Mutating a nanobody against an archaeal Roadblock/LAMTOR2 protein

The target is a Roadblock/LAMTOR2 domain-containing protein from Archaea.

Target sequence: MTSWVHPSIVKAAIVGEVAAIEGVSWCAISSIEGFIHEVEGAPAMFLEGIGSLVPSILNTASILLSNIELGKPRIVTLNGVDGILVVATINDSYSIVCKTKKGANLGMVRKQIKIACENLLPLL

Starting nanobody, numbered sequentially along the chain: QLQLVESGGGLVQAGGSMRLSCAASGTISDFIMGWHRQAPGKQRELVAKIDGGDADYDDSVKGRFTISRDNTKNTVYLQMNSLKVEDTAVYYCAAGPRKYNLAAYWGQGTQVTVSS

Modelled complex:
């Protein structure tokens, strides 16, 4: 009898699907504690500096949105001169973090990130 | 997301039959559905799995258990015949999207006790 696939394999596959989009440099799952759980498209040392910064960005966004009565953050997009960083919340504890190159199809990337968050939710 | 609730468990004599039901909170037609069981002190094990109309079974229950589904009622069944004392366990319903072949959703379980 064919068994179910292990959740860790599926989490990696979902992250890989985002990372496979044209113009995406890498994709990862980040926790509120600052840990990086799944990574596709980048070496681990490339991500060493973002572990605590992502929760910091989300906390600041949460305070701002709460003060103007817009609720909890769902997605944060940072447009840099050389590319885009997208952070999307999965639940209160986990987020997807995705770096794109300049000129990536942000609409397609955000759409696939939304799908990925929905698929990751029962796994985290 | 999808919620699963098992029912139909209880006490049954060895050699008897029992039918378990798993009611889902939403459409199950695109899901792979499965039944697992966990005996005291043992690991949870996959008993039966159904993908569309294709059913598959653990060797220990093959020929005695039948998994089936009714997509119009969002319900999955496990018909258990010729029950043995070693079938005593908590039985769990599981569901996963076909794309990943992953047990993403789980019920809380129903106790089946087979007495000699």
């Amino acid at each position: 009898m064919t068994s179910w696939v292990h959740p860790s394999i599926v989490k990696a596959a979902i992250v890989g699907e985002v990372a496979a989009i044209e113009g995406v440099s890498w994709c990862a799952i980040s926790s509120i504690e600052g840990f990086i759980h799944e990574v596709e498209g980048a070496p681990a040392m490339f991500l060493e500096g973002i572990g605590s910064l992502v929760p910091s960005i989300l906390n600041t966004a949460s305070i701002l949105l709460s003060n103007i009565e817009l609720g909890k953050p769902r997605i944060v997009t940072l447009n840099g001169v050389d590319g885009i960083l997208v952070v999307a919340t999965i639940n209160d504890s986990y987020s997807i973090v995705c770096k794109t190159k300049k000129g990536a199809n942000l609409g397609m990337v955000r759409k696939q990130i939304k799908i990925a968050c929905e698929n990751l939710l029962p796994l985290l | 997301q999808l919620q699963l609730v098992e029912s139909g468990g209880g006490l049954v004599q060895a050699g008897g039959s029992m039918r378990l039901s798993c009611a889902a909170s939403g459409t199950i037609s695109d899901f792979i559905m499965g039944w697992h069981r966990q005996a005291p002190g043992k690991q949870r094990e996959l008993v039966a799995k159904i993908d569309g109309g294709d059913a598959d079974y653990d060797d220990s229950v093959k020929g005695r258990f039948t998994i089936s589904r009714d997509n119009t009622k969002n319900t999955v069944y496990l018909q258990m015949n010729s029950l043995k004392v070693e079938d005593t366990a908590v039985y769990y319903c599981a569901a996963g999207p076909r794309k990943y072949n992953l047990a993403a959703y789980w019920g809380q379980g129903t106790q089946v006790t087979v007495s000699s």

No binding was measured; all structures and outcomes here are computed predictions.

Trial 1 makes N101F in the binder's CDR3, and the model says it weakens the interface with the target. A small polar amide gives way to a large aromatic ring. Neither form can be placed reliably on the target, so no contact explains the difference. The starting design remains the running best.

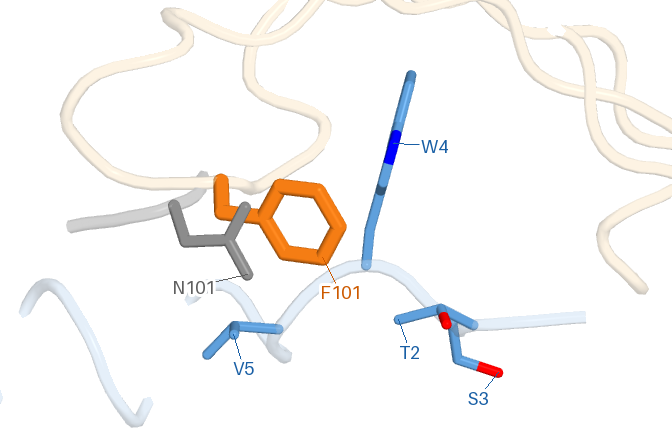
N101F beside target T2, S3, W4 and V5, with the old side chain gray, the new one orange and target residues blue. Only one of the repeated predictions is pictured each time, with dashes for its possible hydrogen bonds; the text goes by what most predictions agree on, which may be fewer bonds.

Trial 2 pairs D56N in CDR2 with Y105G in CDR3, and the predicted interface is plausibly less stable. One mutation removes a negative charge, while the other removes a ring and loosens the backbone. The binder's placement is uncertain before and after, leaving the cause open. Neither mutation is kept.

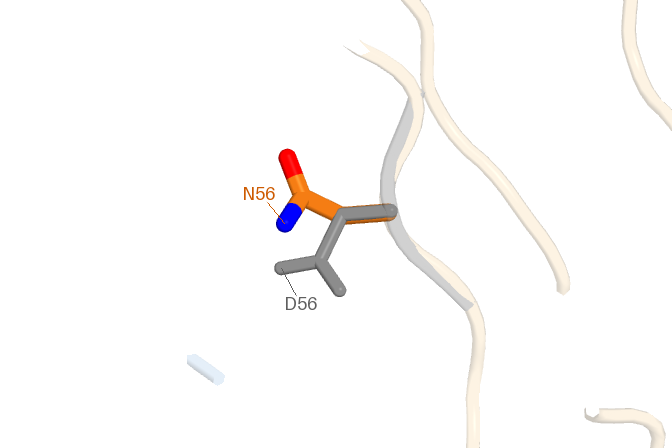
D56N, with no target residue close enough to be drawn.

In trial 3, the form with D58F in CDR2 and Y100M in CDR3 is predicted to perform worse than the running best. An acid becomes a hydrophobic ring, and a tyrosine becomes a flexible nonpolar chain. Again there is no trustworthy complex to interpret, and the starting design stands.

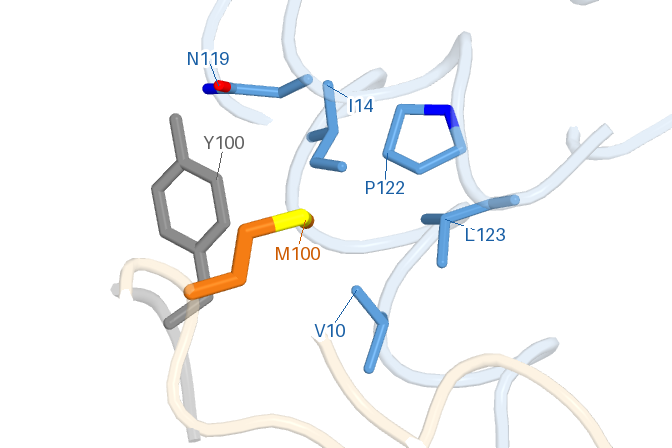
Y100M with target V10, I14, N119, P122 and L123.

Trial 4 sets Y57L in CDR2 and P97R in CDR3 against the running best, and predicted binding is stronger. The binder now takes a well-defined position, with its L57 just grazing target M1 and its R97 just reaching target N119. Such light contacts hardly explain the gain. Replacing proline may free CDR3 to adopt a more suitable shape, but neither mutation is tested alone. Both are carried forward.

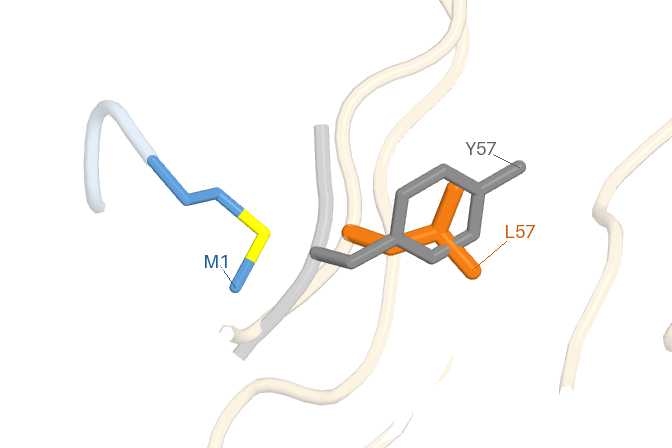
Y57L beside target M1.

In trial 5, introducing G34Y in CDR1 and Y105R in CDR3 is predicted to impair binding severely. In the running best, binder G34 lies at the edge of target W4, and binder Y105 rests against target P122. The variant has no dependable placement. A tyrosine at 34 may crowd the tryptophan, or arginine may be a poor substitute for a flat ring against proline. Both mutations are dropped.

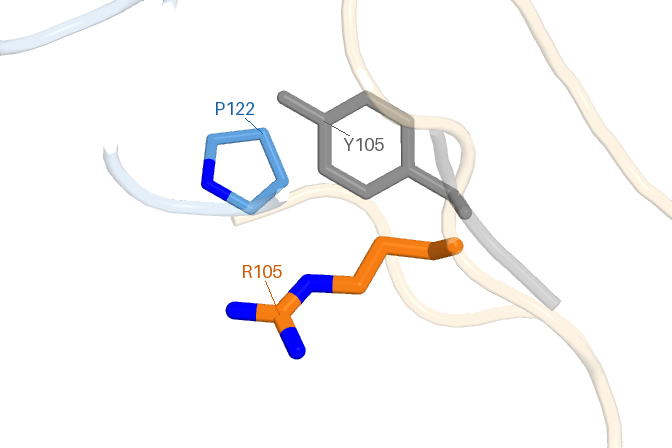
Y105R beside target P122.

Trial 6 makes K49I in CDR2, and the model says it greatly weakens the interface. Binder K49 donates a hydrogen bond to the backbone of target T2 and lies against target W4. Lysine suits this double role, having a hydrocarbon stem and a polar tip. Isoleucine is shorter, branched and unable to make that side-chain bond, which may be why the model can no longer settle on a complex. K49 stays.

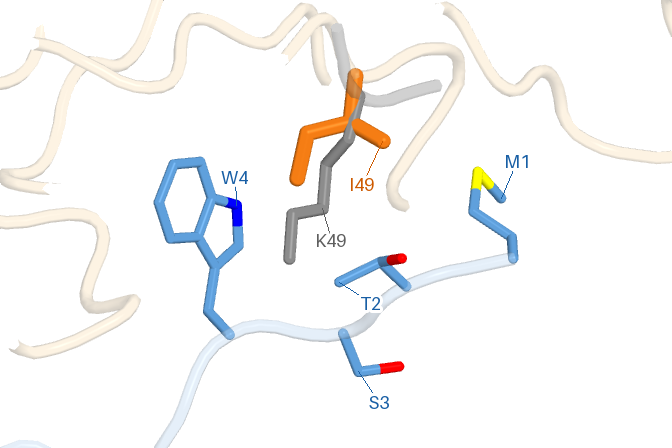
K49I with target M1, T2, S3 and W4.

After N101M and A103V, both in CDR3, the predicted interface in trial 7 is plausibly much less stable. Binder N101 hydrogen-bonds to the backbone of target S3, contacts W4 and V5, and pairs its own backbone with that of V5. Binder A103 sits against target W4. Larger side chains may disturb this close approach to the target's N-terminal loop, although the variant is too poorly defined to show how. The running best is unchanged.

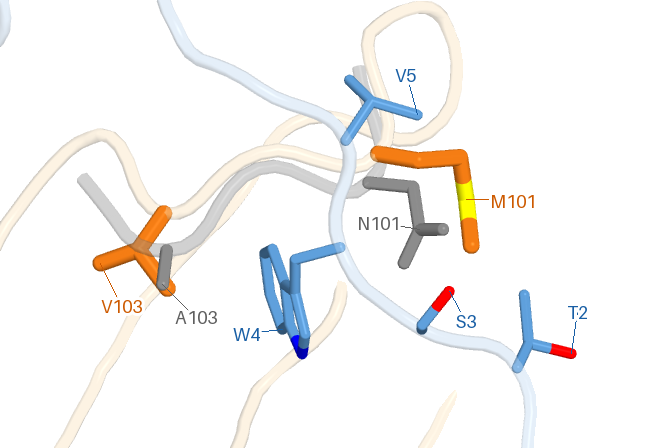
N101M and A103V with target T2, S3, W4 and V5.

In trial 8, the form with L102Y in CDR3 is predicted to perform better than the running best. The leucine makes nonpolar contact with target P7, V10 and L123. Tyrosine keeps V10 and L123, gives up P7 and adds a hydrogen bond to the backbone of target N119. Elsewhere, binder Y100 gains contact with target A13, while binder Q1 leaves target L121 and binder N101 leaves target W4. The gain may come from adding a polar group while retaining contact with the target's helices. L102Y is carried forward.

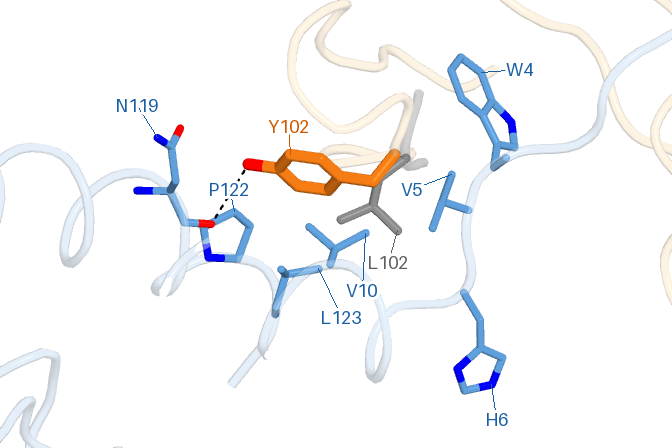
L102Y amid target residues including V10, N119, P122 and L123.

Trial 9 compares L57I in CDR2 plus N101R in CDR3 with the running best, and predicted binding is far weaker. Binder L57 only brushes target M1, whereas binder N101 is hydrogen-bonded to the backbone at target S3 and V5. A long, charged arginine in that close fit seems the likelier reason that the complex loses definition, but the pair does not separate the effects. Neither is kept.

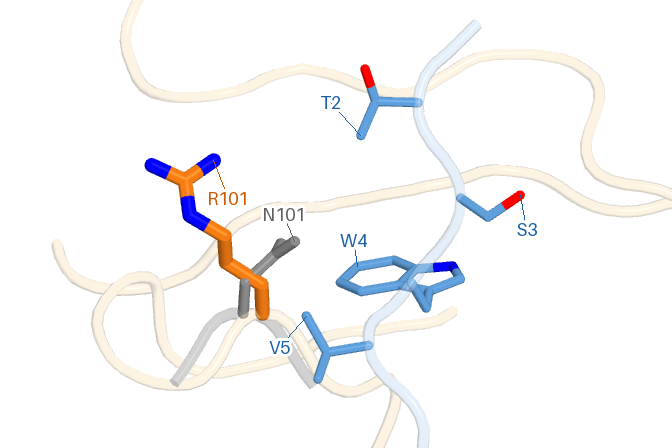
N101R with target T2, S3, W4 and V5.

In trial 10, introducing L57P in CDR2 and A103Y in CDR3 is expected to impair binding greatly. The old leucine has only a glancing contact with target M1, and the alanine's methyl group meets target W4. The new contacts cannot be read reliably. Proline could distort the binder's backbone, and tyrosine may be too large for the space beside the tryptophan. Both are discarded.

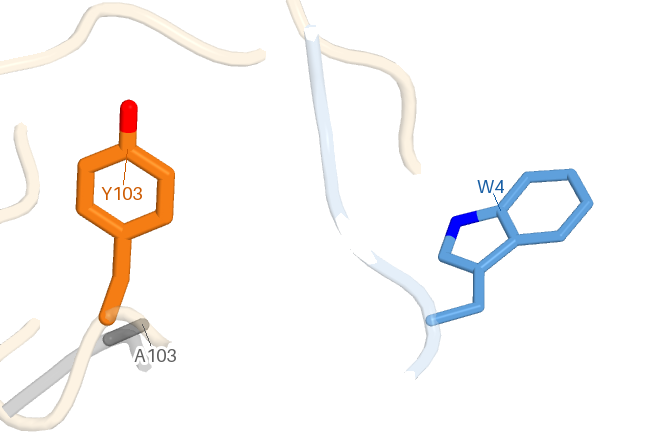
A103Y beside target W4.

Trial 11 combines N101S and Y102A in CDR3, and the model says they sharply weaken the interface. Serine has less reach than the asparagine that lies along target S3 and V5. Alanine lacks both the ring that meets target V10 and L123 and the hydroxyl available to the backbone of N119. Either truncation could account for the binder's now uncertain position. The running best stands.

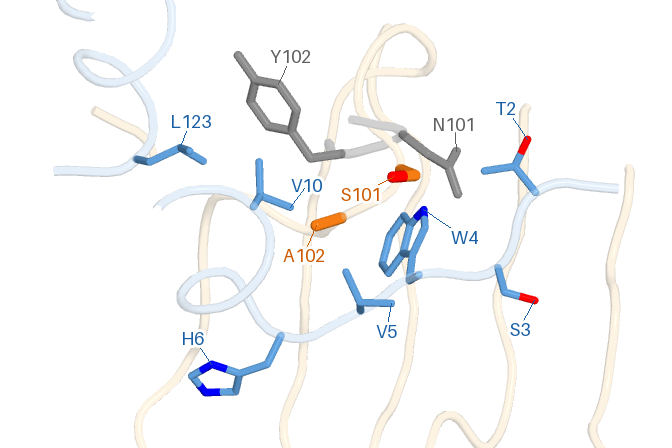
N101S and Y102A with target residues including S3, V5, V10 and L123.

After N101D alone, the predicted interface in trial 12 is plausibly far less stable. Aspartate has nearly the shape of the asparagine that holds CDR3 against target S3 and V5, yet the model no longer finds a convincing complex. Bulk therefore cannot be the whole problem at this position. The mutation replaces a hydrogen-bond donor with a negative charge, which probably sits poorly near the target's backbone carbonyls. N101 is retained.

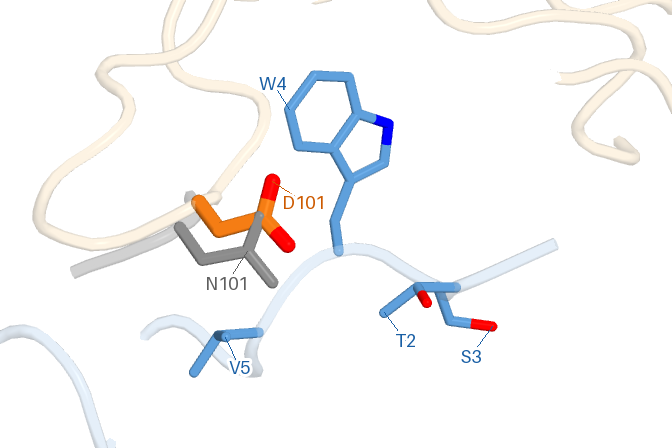
N101D with target T2, S3, W4 and V5.

In trial 13, the form with D56F in CDR2 and A103F in CDR3 is predicted to perform far worse than the running best. Binder D56 lies against target M1 and binder A103 against target W4; with the two rings in place, the docking becomes unreliable. Valine, tyrosine and phenylalanine at 103 have now all accompanied large losses. This suggests little spare room beside W4, though each came with another mutation. The pair is dropped.

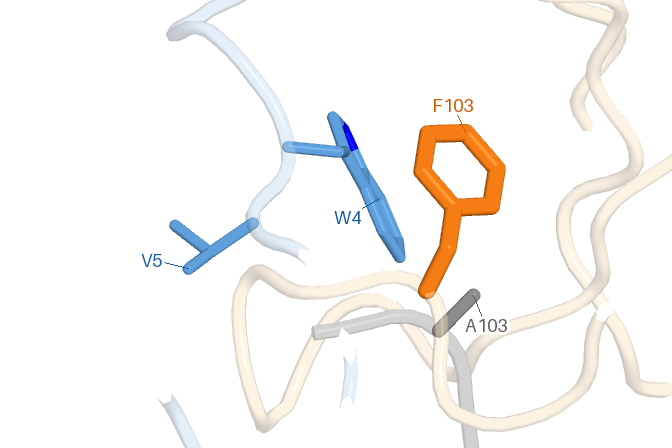
A103F beside target W4 and V5.

Trial 14 sets K99R in CDR3 against the running best, and predicted binding is weaker. Both lysine and arginine form a salt bridge with E17 on a target helix, but the neighboring binder Y100 loses contact with target A13. The broader guanidinium group may shift the loop, although this small change in contacts does not clearly explain the result. K99 stays.

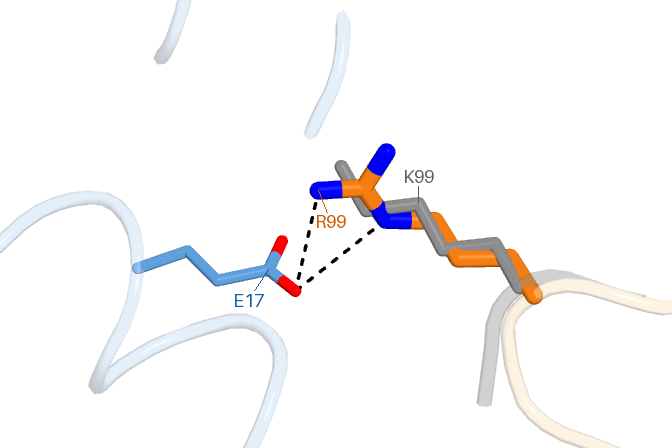
K99R beside target E17.

In trial 15, introducing L57F in CDR2 and Y102D in CDR3 is predicted to improve binding greatly. Binder F57, like the leucine, only skims target M1. Binder D102 keeps contact with target V10 but gives up L123 and the bond to the backbone of N119. Binder R97 now lies against N119 and hydrogen-bonds to that backbone instead, and binder Q1 returns to target L121. Meanwhile, binder D58 leaves target M1, binder Y100 leaves target A13, and binder N101 loses its bond to target S3, so these contacts appear dispensable.

A smaller, acidic residue at 102 may help the positive R97 settle against the target. Still, the contacts do not readily explain so large a gain, and neither mutation can be credited alone. Both enter the running best.

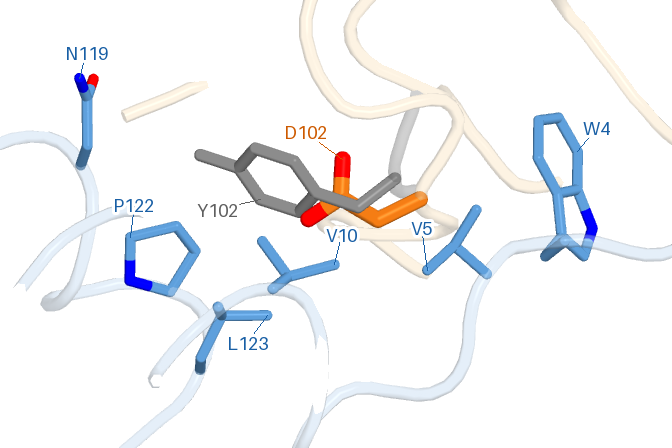
Y102D amid target residues including V10, N119, P122 and L123.

Trial 16 makes K49I in CDR2 and Y100H in CDR3, and the model says they greatly weaken the interface. Binder Y100 nestles against target V10, I14 and N119 and hydrogen-bonds to E17 and N119, a span that the smaller histidine probably cannot cover. However, K49I, which removes the lysine that meets target T2 and W4, was enough to leave the complex unresolved in trial 6. The same result here says little about histidine itself. Neither is kept.

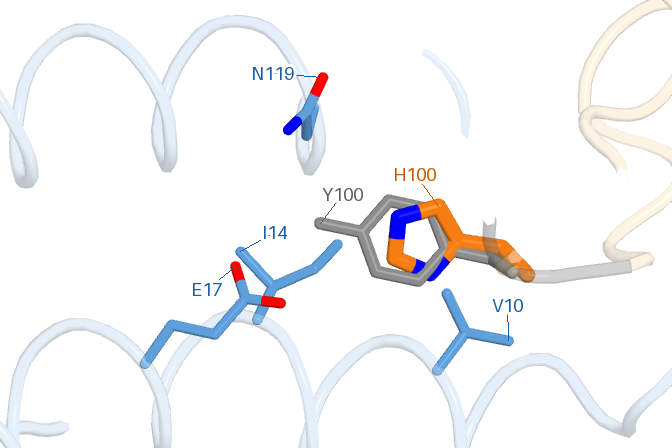
Y100H with target V10, I14, E17 and N119.

After R97K and K99F in CDR3, the predicted interface in trial 17 is plausibly much less stable. Lysine at 97 keeps the charge but may not reproduce arginine's bond to the backbone of target N119. Phenylalanine at 99 cannot form the salt bridge with target E17. Either change might explain why the binder's position becomes doubtful, and the running best stands.

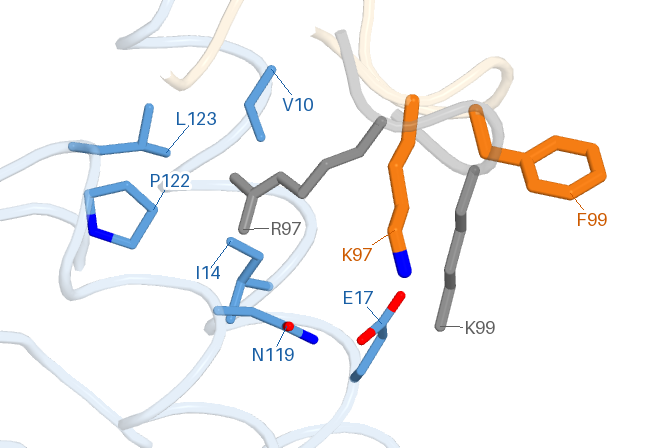
R97K and K99F with target residues including I14, E17, N119 and P122.

In trial 18, the form with A104L in CDR3 is predicted to perform far worse than the running best. The alanine fits directly against target P122, and with leucine no reliable arrangement emerges. Since both side chains are nonpolar, size is the likely cause: the extra carbons may push the loop away from the helix. A104 stays.

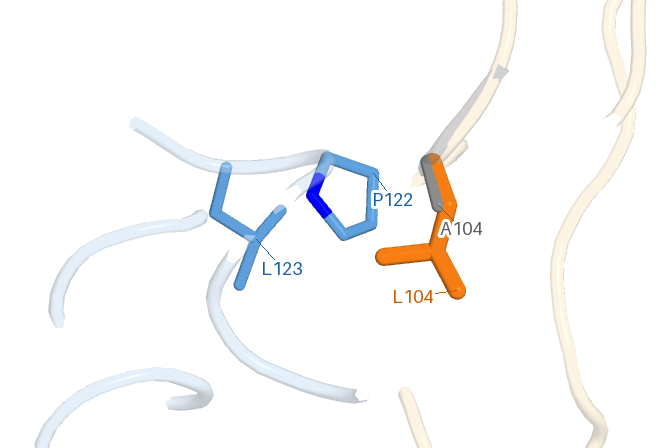
A104L beside target P122 and L123.

Trial 19 compares K49T in CDR2 plus Y100F in CDR3 with the running best, and predicted binding is far weaker. Threonine is probably too short to replace lysine against target T2 and W4. Phenylalanine keeps a ring for target V10 and I14 but lacks the hydroxyl that tyrosine offers its polar partners, target E17 and N119. The variant's placement is uncertain, and either loss could be responsible. Both mutations are rejected.

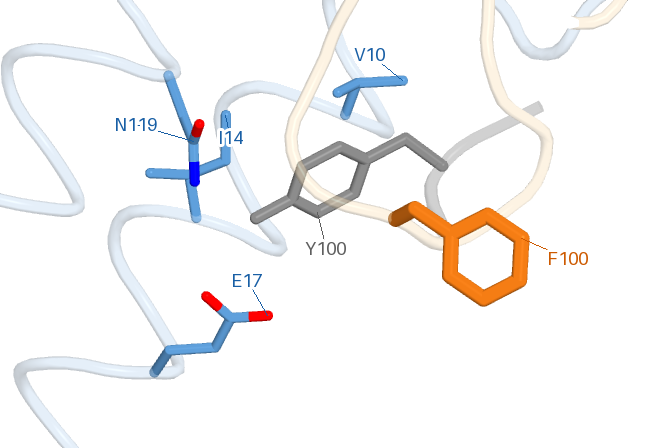
Y100F with target V10, I14, E17 and N119.

The best design overall comes from trial 15 and differs from the start by Y57F, P97R and L102D. It is predicted to bind far better than the starting nanobody, with a confidently modelled interface.

Final sequence: QLQLVESGGGLVQAGGSMRLSCAASGTISDFIMGWHRQAPGKQRELVAKIDGGDADFDDSVKGRFTISRDNTKNTVYLQMNSLKVEDTAVYYCAAGRRKYNDAAYWGQGTQVTVSS

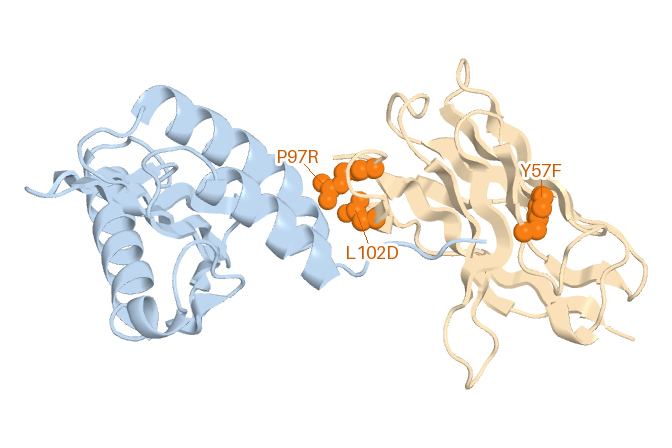
The final complex, with the target pale blue, the binder pale orange and the side chains that differ from the start as orange spheres.

The predictions favor a binder that holds both the target's N-terminal loop and the adjacent helices. At the loop, target W4 is surrounded by binder I32, H36, K49 and A103, with H36 supplying a hydrogen bond, while binder L46 and D56 meet target M1. The preferred side chains here are a long hydrogen-bond donor at 49, lysine, and a compact neutral amide at 101, asparagine, whose backbone pairs with target V5. Position 103 probably needs to stay small.

At the helices, the predictions favor lysine over arginine at 99 for target E17, and a small alanine at 104 against target P122, which binder Y105 also covers. The best design uses a ring with a polar tip, Y100, across target V10, I14, E17 and N119, and an arginine at 97 to reach the backbone of N119. Positions 57 and 102 accept varied chemistry, with phenylalanine and aspartate the best pair tried. The clearest changes to avoid are a short hydrophobic residue at 49, an acid or aromatic ring at 101 and added bulk at 104. Enlarging A103 or replacing Y100 or Y105 also looks unfavorable, though that evidence comes only from paired mutations.